An antibody Fv against Methanothrix TusB

The starting design was an antibody Fv that sat with its heavy chain (HC) against a helix and a neighboring loop of TusB, a sulfurtransferase complex subunit from Methanothrix, and its light chain (LC) over a charged patch alongside. All structures and effects here came from comparing computed predictions, and none was measured.

Target: MINSDLRVQETESRNAEDSKRHIFLLTKPPGSERTKLCLRLVERTEDAVLYLAGDGVFNLLGDSLDVLAATMQSPVRIYACREDMQARGVKSAGKATVLDDFYDRMVADMMDERNKAYSF

Starting design: VH: QVQLVQSGAEVKKPGASVKVSCKASGYNITDYPTNWMRQAPGQGLEWMGWIVPKAGKTTYADKFQGRVTFTLDTSISTAYMELSRLRSDDTAVYYCARFSEELLYLPNLVIWGQGTLVTVSS VL: DVVMTQSPLSLPVTLGQPASISCRSSQSFLRSNGNTYLHWYLQKPGQSPQLLIYEVSNRASGVPDRFSGSGSGTDFTLKISRVEAEDVGVYYCMQAYKFPLTFGQGTKLEIK

Structure prediction before any mutation:
Amino acid sequence: MINSDLRVQETESRNAEDSKRHIFLLTKPPGSERTKLCLRLVERTEDAVLYLAGDGVFNLLGDSLDVLAATMQSPVRIYACREDMQARGVKSAGKATVLDDFYDRMVADMMDERNKAYSF
Amino acid sequence: QVQLVQSGAEVKKPGASVKVSCKASGYNITDYPTNWMRQAPGQGLEWMGWIVPKAGKTTYADKFQGRVTFTLDTSISTAYMELSRLRSDDTAVYYCARFSEELLYLPNLVIWGQGTLVTVSS
Amino acid sequence: DVVMTQSPLSLPVTLGQPASISCRSSQSFLRSNGNTYLHWYLQKPGQSPQLLIYEVSNRASGVPDRFSGSGSGTDFTLKISRVEAEDVGVYYCMQAYKFPLTFGQGTKLEIK
Repeated sequence: MINSDLRVQETESRNAEDSKRHIFLLTKPPGSERTKLCLRLVERTEDAVLYLAGDGVFNLLGDSLDVLAATMQSPVRIYACREDMQARGVKSAGKATVLDDFYDRMVADMMDERNKAYSF
Repeated sequence: QVQLVQSGAEVKKPGASVKVSCKASGYNITDYPTNWMRQAPGQGLEWMGWIVPKAGKTTYADKFQGRVTFTLDTSISTAYMELSRLRSDDTAVYYCARFSEELLYLPNLVIWGQGTLVTVSS
Repeated sequence: DVVMTQSPLSLPVTLGQPASISCRSSQSFLRSNGNTYLHWYLQKPGQSPQLLIYEVSNRASGVPDRFSGSGSGTDFTLKISRVEAEDVGVYYCMQAYKFPLTFGQGTKLEIK
């Protein structure tokens, strides 16, 4: 499985090794101690991606993500699972990218050896 | 229609302050951070910082820390940028801008005000 | 701060010919898969900047398909396959990976 695209990707990933991507999965609602810990870690992390699944989609309500936006060191990409939002009657007003392929994308990111993954 | 309309051009003396307004229409200003940029004549764009409405929190680029203040008046859907202790090198066009609707906290500045020329001269 | 360096700074082009603008970042914190926070703007004469390309290669709404973006790591390119008169203006790249948001110096495109 050696080809020019793979070598370019490996070289670019190795050149970007000092700024590895950190993948955060949050499944807990606002007010949970695990949620508080997760968001405090995200705000201090460069190149963070936050995935909201399960009860984690309730963080789209209220101002928890607005507080994160005000305290984060680098912009954070936030994804939310459409299925989990629908199951809970949660609608997003543009605080996250809502995905139909959420679990496929999340698993791909979490299993990528170039990333660091964290579950809450 | 979503748009940002800024106040008119201003001429100031060194040491004075200027307050530029940015009126939002077509959306609720509390739903999006408002970013501020400036562009000196013949120069590139420079990000000055942003205000996150619901958190009531501002972030200023280090260069402007201590001289710039961002505020909101939500009753008239207007953001403000005030720059104090003006110097001649503060002469620039000042812009407000907002991220895209689908990508709220991904900073792809899509909606821009028309710009406000501030001239600082003795 | 992340420094964004554009070249050329001045780009005279004959109508109908291709144009290419380079943007290089001082830090590599990006993957080549399209999740890279590198954007391109066009500021036409007398106007505010407008978004052309977001996340390296995605055209913003209403942007003609003669505009394309590419790149990875520290090196990014905006291409115009056939320059038209309405393409005149200053092109900026911008990184949004790390605060403060930073722009390249700009590339002034002119019809010669």

Numbering is sequential along each chain; binder residues carry HC or LC, and all others are the target's. In CDR-H2, HC Trp50, HC Val52 and their neighbors covered the target from Asp66 to Met72, while CDR-H3 reached Pro75, Arg77, Gly94 and Lys95. Salt bridges joined LC Glu55 to Arg77 and LC Lys98 to Glu46. This design was the first baseline, the best so far against which a variant was judged.

Variant 1 put asparagine in place of HC Lys54, which lay against Asp66 near Lys95, and valine in place of LC Phe99, which covered Met72, Ser74 and Pro75. As modeled, the pair appeared to impair binding. No reliable pose emerged. Valine may have been too short to cover that surface, but the two edits could not be separated.

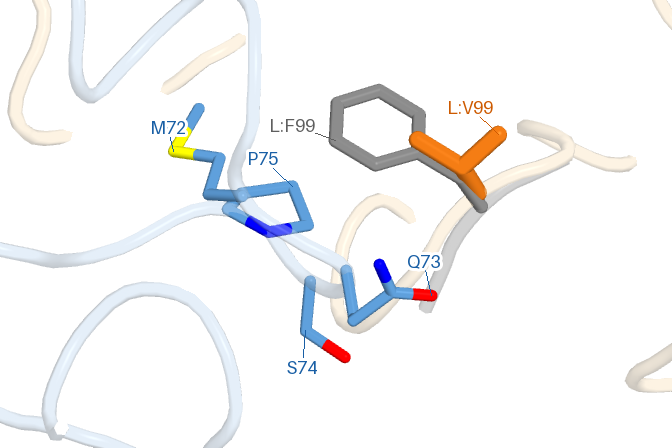
Valine in place of LC Phe99 beside target Met72 to Pro75, with the old side chain gray, the new one orange and the target blue. Dashes in these pictures mark polar contacts in a single prediction; the text goes by what most predictions agree on, which may be fewer bonds.

Variant 2 had isoleucine in place of HC Leu103, which grazed Arg77 and Thr97, and histidine in place of HC Leu106, which rested on Arg77. It was predicted to associate less readily than the baseline. Its placement was uncertain, though a polar ring might suit the aliphatic stem of arginine less well than leucine does.

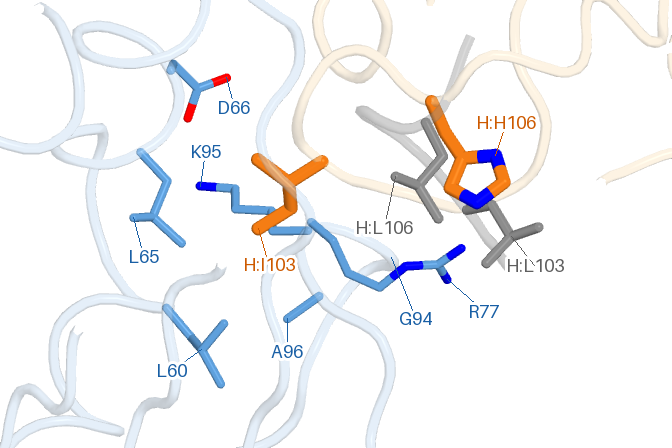
Isoleucine at HC 103 and histidine at HC 106, overlaid on the baseline pose near target Arg77, Gly94 and Lys95.

Variant 3 combined phenylalanine in place of HC Tyr105, leucine in place of LC Phe29 and arginine in place of LC Tyr97. HC Tyr105 had hydrogen-bonded to Asp66 and touched Ala69 and Lys95, LC Tyr97 had leaned on Asp47, and LC Phe29 had no lasting contact. With these edits made, the baseline was expected to remain the better binder. Losing the hydroxyl that bonded Asp66 was one possible cause, with no trustworthy pose to confirm it.

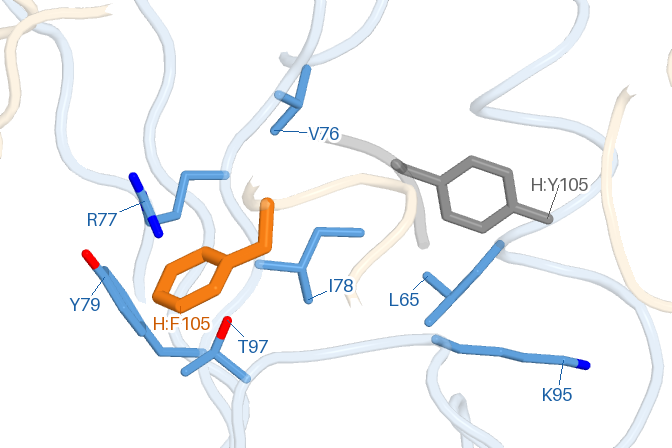
Phenylalanine in place of HC Tyr105, overlaid on the baseline pose near target Val76, Arg77 and Lys95.

Variant 4 put glutamate in place of HC Thr59, which brushed Ala70, histidine in place of the noncontacting LC Phe29, and glutamine in place of LC Phe99, the ring over Met72, Ser74 and Pro75. In the model, the set appeared to weaken binding. The complex was too uncertain for its contacts to explain why.

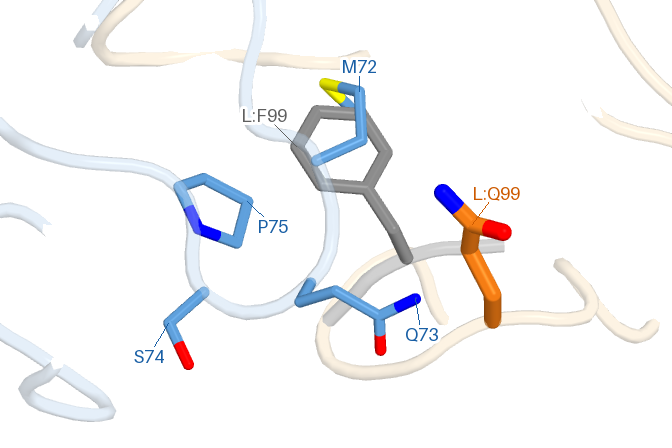
Glutamine in place of LC Phe99 beside target Met72, Gln73, Ser74 and Pro75.

Variant 5 had glutamine in place of HC Glu101, which only skimmed Gly94, and serine in place of LC Lys98, the partner of Glu46. Its computed association was poorer than the baseline's. No dependable structure resulted, but serine cannot form a salt bridge, and that loss may have contributed.

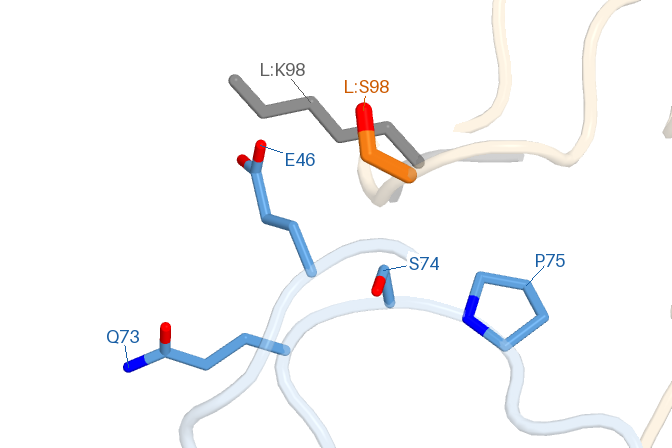
Serine in place of LC Lys98, with target Glu46 and Gln73 to Pro75.

Variant 6 put threonine in place of HC Val52, which sat on Asp66, Ala69 and Ala70, and histidine in place of HC Tyr105, which bonded to Asp66 and touched Ala69 and Lys95. Had these gone ahead, the baseline would have been the better predicted binder. The pose was unresolved. Both edits added polarity opposite the helix's alanines, which probably prefer a hydrocarbon surface.

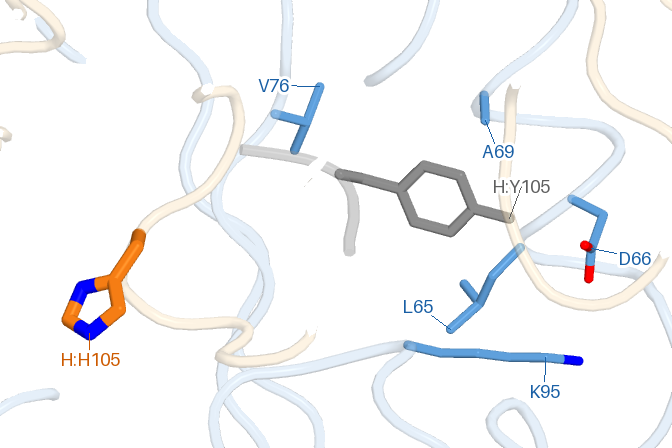
Histidine in place of HC Tyr105, overlaid on the baseline pose near target Asp66, Ala69 and Lys95.

Variant 7 carried only phenylalanine in place of HC Glu101, at the fringe of the interface by Gly94. The modeled edit appeared to impair binding, and left no reliable pose. So faint an original contact did not explain this; the glutamate may have mattered for the shape or charge of CDR-H3.

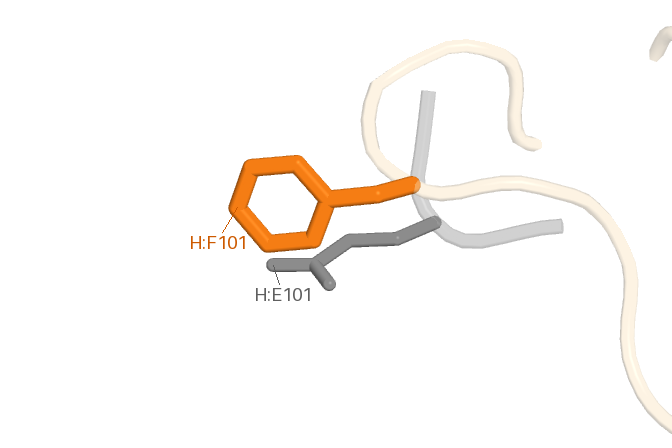
Phenylalanine in place of HC Glu101, with no target residue close enough to draw.

Variant 8 had phenylalanine in place of HC Trp50, which lay across Ala69 and Met72. It was predicted to bind less readily than the baseline. Its contacts could not be assigned, but this lone edit suggested that an aromatic ring was not enough and that the larger indole filled the space better.

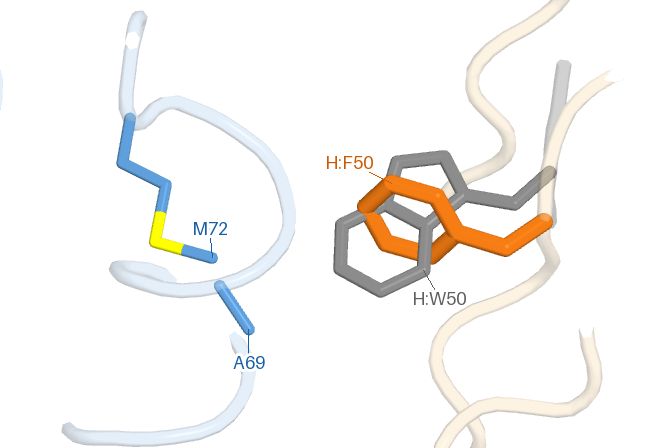
Phenylalanine in place of HC Trp50 beside target Ala69 and Met72.

Variant 9 put leucine in place of both LC Phe29, which made no regular contact, and LC Arg31, which stood near the similarly charged Arg21. With both changed, the baseline was still expected to bind better. No clear pose accounted for it. Any relief of repulsion was apparently outweighed by something one or both old residues supplied.

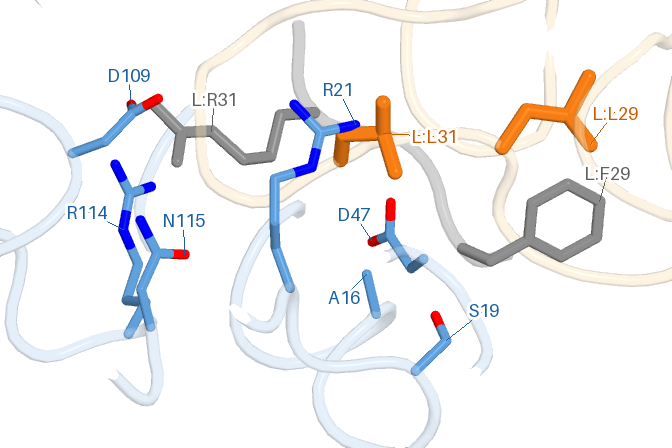
Leucines at LC 29 and LC 31, overlaid on the baseline pose near target Ser19, Arg21 and Arg114.

Variant 10 paired phenylalanine in place of HC Leu104, which touched Gly94 and Lys95, with arginine in place of LC Tyr37, which rested on Arg77. Modeled binding appeared essentially unaffected, and neither edit was kept. The phenylalanine reached Leu65, Ala69, Met72, Ile78 and Lys95, while the arginine bonded to the Pro75 backbone but came close to Arg77. Wider packing and charge repulsion may have cancelled.

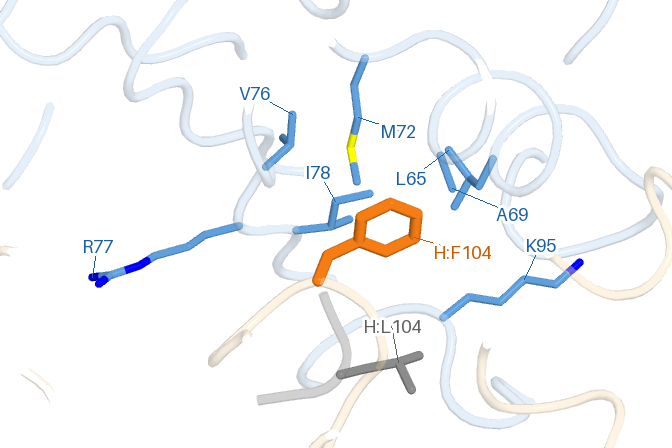
Phenylalanine in place of HC Leu104 among target Leu65, Met72, Ile78 and Lys95, with the old binder overlaid on the new pose.

Variant 11 had aspartate in place of LC Asn33, which had no consistent partner, and arginine in place of LC Tyr97, which leaned on Asp47. It was predicted to associate far more readily, and became the baseline. LC Asp33 formed salt bridges with Arg21 and Arg114 and a backbone hydrogen bond with Arg21, despite lying near Asp112. LC Arg97 paired with Glu46 and made a backbone hydrogen bond with Ser74. Nearby, LC Leu30 met Asp47 and LC Arg31 bonded to the backbones of Ser19 and Arg114, while HC Trp50 lost Met72. Complementary charges probably settled the light chain on this patch. Neither edit was tested alone, and the same arginine had been part of the unsuccessful variant 3.

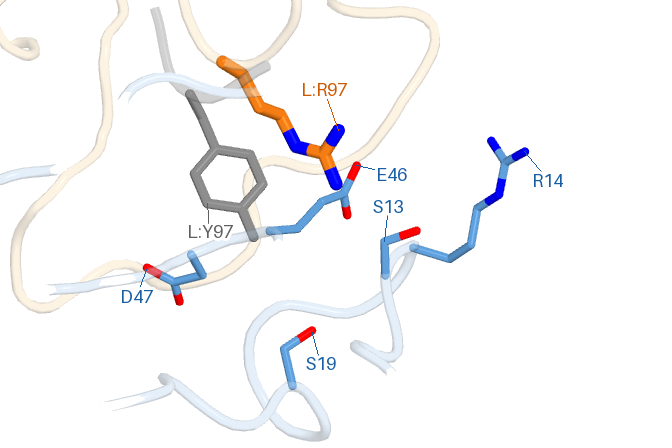
Arginine in place of LC Tyr97, with target Ser19, Glu46 and Asp47.

Variant 12 put asparagine in place of LC Tyr37, now on Pro75, and arginine in place of LC Phe99, which covered Met72 and Pro75 and shared a main-chain hydrogen bond with Gln73. Had these gone ahead, the baseline would have been roughly matched in predicted binding, so it stayed. LC Asn37 scarcely reached Pro75, whereas LC Arg99 kept the Gln73 bond and added others to the backbones of Ala70 and Met72. Bonds also appeared from HC Leu104 to Val76 and from LC Ser32 to Glu17. Polar contacts seemingly made up for lost aromatic packing.

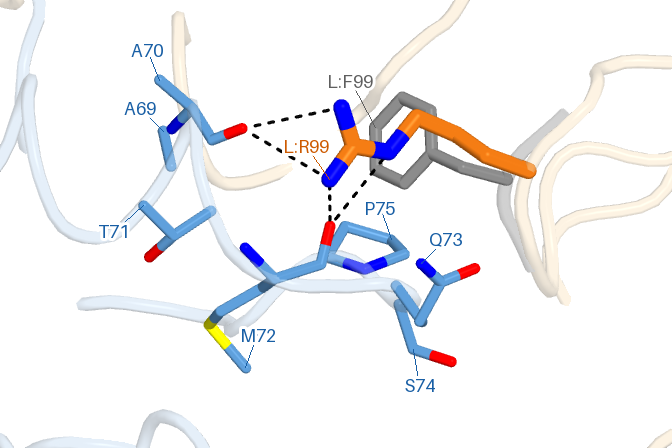
Arginine in place of LC Phe99, with target Ala70, Met72, Gln73 and Pro75.

Variant 13 carried only threonine in place of LC Arg31, which lay against Arg21 and Arg114 and hydrogen-bonded to Asn115 and the backbones of Ser19 and Arg114. As modeled, it appeared to impair binding severely. Threonine held no steady contact, and LC Asp33 lost its salt bridge to Arg114 and its backbone bond to Arg21. The arginine's reach and hydrogen-bond donors probably anchored the whole loop, outweighing the cost of its positive neighbors.

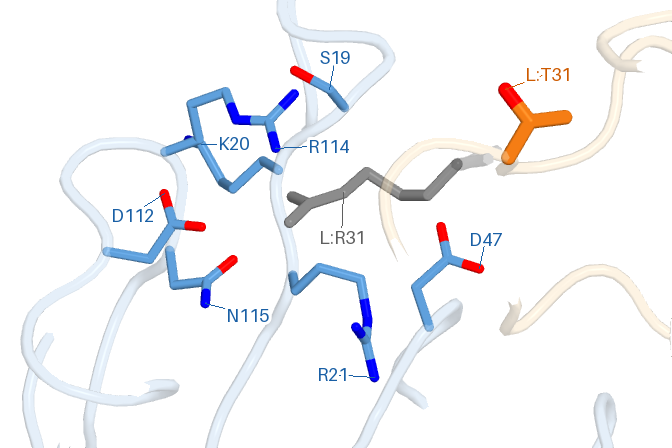
Threonine in place of LC Arg31, with target Ser19, Arg21, Arg114 and Asn115.

Variant 14 had tryptophan in place of both HC Lys54, on Asp66 near Lys95, and LC Tyr37, on Pro75. It was computed to associate far less readily than the baseline. HC Trp54 hydrogen-bonded to Asp66, LC Trp37 spread over Pro75, Val76 and Arg77, and LC Asn35 gained bonds to Arg21, Asp47 and Ala48. However, Arg21 lost its salt bridge with LC Asp33 and its backbone bond with LC Gly34. The added bulk may have shifted CDR-L1, trading valuable contacts for poorer ones.

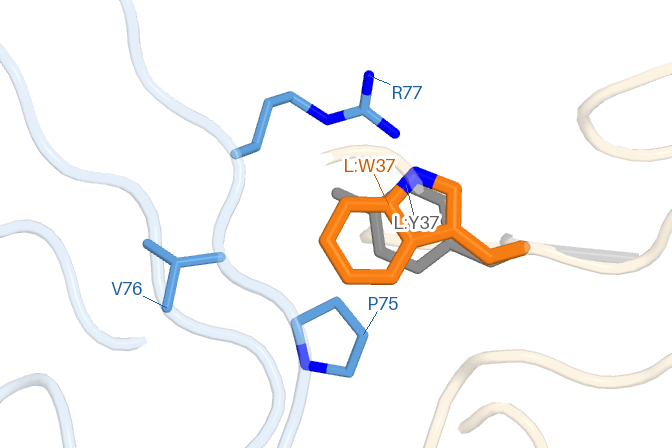
Tryptophan in place of LC Tyr37 beside target Pro75, Val76 and Arg77.

Variant 15 combined histidine in place of HC Leu103, phenylalanine in place of HC Leu104 and tyrosine in place of LC Phe99. In the baseline, the first grazed Gly94, the second had no persistent contact, and the third met Met72, Gln73 and Pro75. With these edits, the baseline was outperformed as a predicted binder, and all three were carried forward. HC Phe104 lay against Gly94 and Lys95 with a main-chain bond to Gly94, and HC His103 brushed Gly94, Ala96 and Thr97. LC Tyr99 kept only the Gln73 bond, and HC Ala55 picked up Asp66. A firmer hold on the Gly94 loop was a plausible cause, though no single edit could be credited.

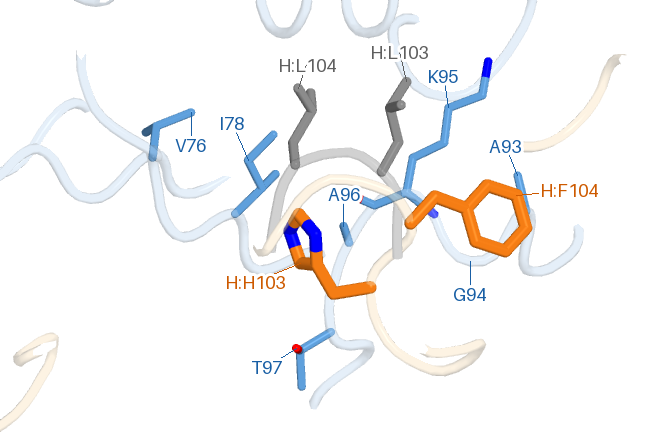
Histidine at HC 103 and phenylalanine at HC 104 near target Gly94, Lys95 and Thr97, with the old binder overlaid on the new pose.

Variant 16 put isoleucine in place of HC Val52, on Ala70, leucine in place of HC Glu101, just within reach of Gly94, and glycine in place of HC Leu106, on Arg77. The modeled combination appeared to weaken binding greatly. HC Ile52 spanned Asp66, Ala69 and Ala70, and LC Tyr99 gained Met72 and Ser74, but neither new CDR-H3 residue held the target and HC Phe104 lost its packing against Gly94. Glycine may have both uncovered Arg77 and loosened the loop, although losing the glutamate could also have counted, as variant 7 suggested.

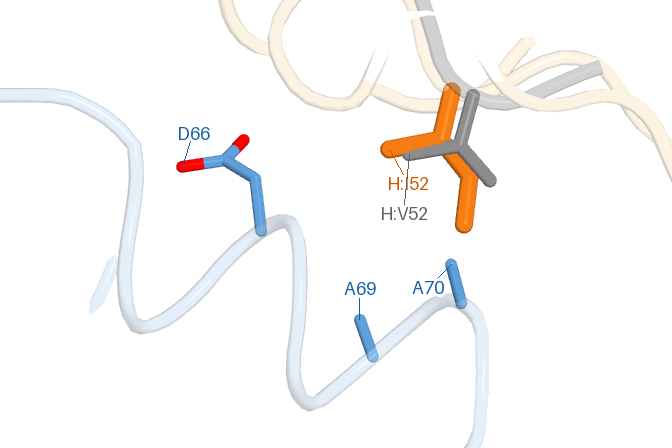
Isoleucine in place of HC Val52 beside target Asp66, Ala69 and Ala70.

Variant 17 had isoleucine in place of HC Phe104, which rested on Gly94 and Lys95 and bonded to the Gly94 backbone. It was predicted to associate more readily than the baseline, and was kept. Isoleucine made the same contacts, so these did not explain the gain. Its branched side chain may have steadied the backbone in the bonding conformation, and HC Lys54 no longer sat near the positive Lys95.

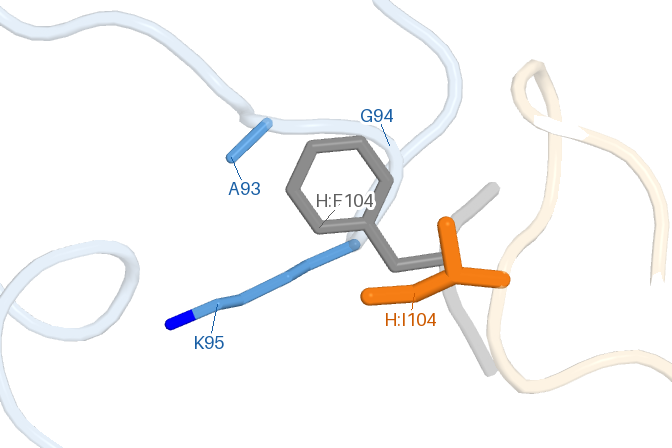
Isoleucine in place of HC Phe104 beside target Ala93, Gly94 and Lys95.

Variant 17 was the best overall, with a confidently modeled interface and far better predicted binding than the start. It differed from the start by HC His103, HC Ile104, LC Asp33, LC Arg97 and LC Tyr99, and in this complex HC His103 hydrogen-bonded to Thr97.

Final design: VH: QVQLVQSGAEVKKPGASVKVSCKASGYNITDYPTNWMRQAPGQGLEWMGWIVPKAGKTTYADKFQGRVTFTLDTSISTAYMELSRLRSDDTAVYYCARFSEEHIYLPNLVIWGQGTLVTVSS VL: DVVMTQSPLSLPVTLGQPASISCRSSQSFLRSDGNTYLHWYLQKPGQSPQLLIYEVSNRASGVPDRFSGSGSGTDFTLKISRVEAEDVGVYYCMQARKYPLTFGQGTKLEIK

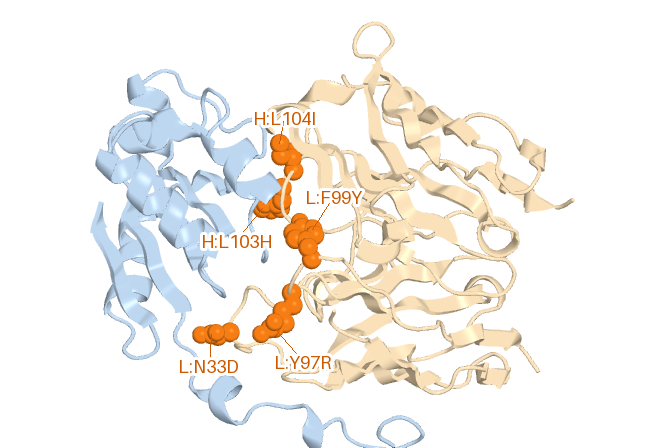
The whole final complex, with the target pale blue, the binder pale orange and side chains that differ from the start as orange spheres.

On the target's charged patch, the predictions favored a polar light chain with well-placed charges: an acid at LC 33 for Arg21 and Arg114, together with bases at LC 97 and LC 98 for Glu46. The clearest single requirement was the long, hydrogen-bonding arginine at LC 31, despite the like charges around it. LC Glu55 paired with Arg77 in both the first and final designs but was never varied. LC 99, which bonded to Gln73 through its main chain, accepted tyrosine or arginine in combination with other edits.

From the heavy chain, the predictions favored mostly hydrophobic cover: tryptophan at HC 50 over Ala69, and isoleucine rather than phenylalanine at HC 104 against Gly94 and Lys95. Combined edits gave less direct support to valine at HC 52, histidine at HC 103, tyrosine at HC 105 for Asp66, and leucine at HC 106 on Arg77. They argued against shrinking HC Trp50 or LC Arg31, replacing HC Glu101 merely because it made little contact, and adding bulk that gains surface at the expense of the CDR-L1 bonds to Arg21.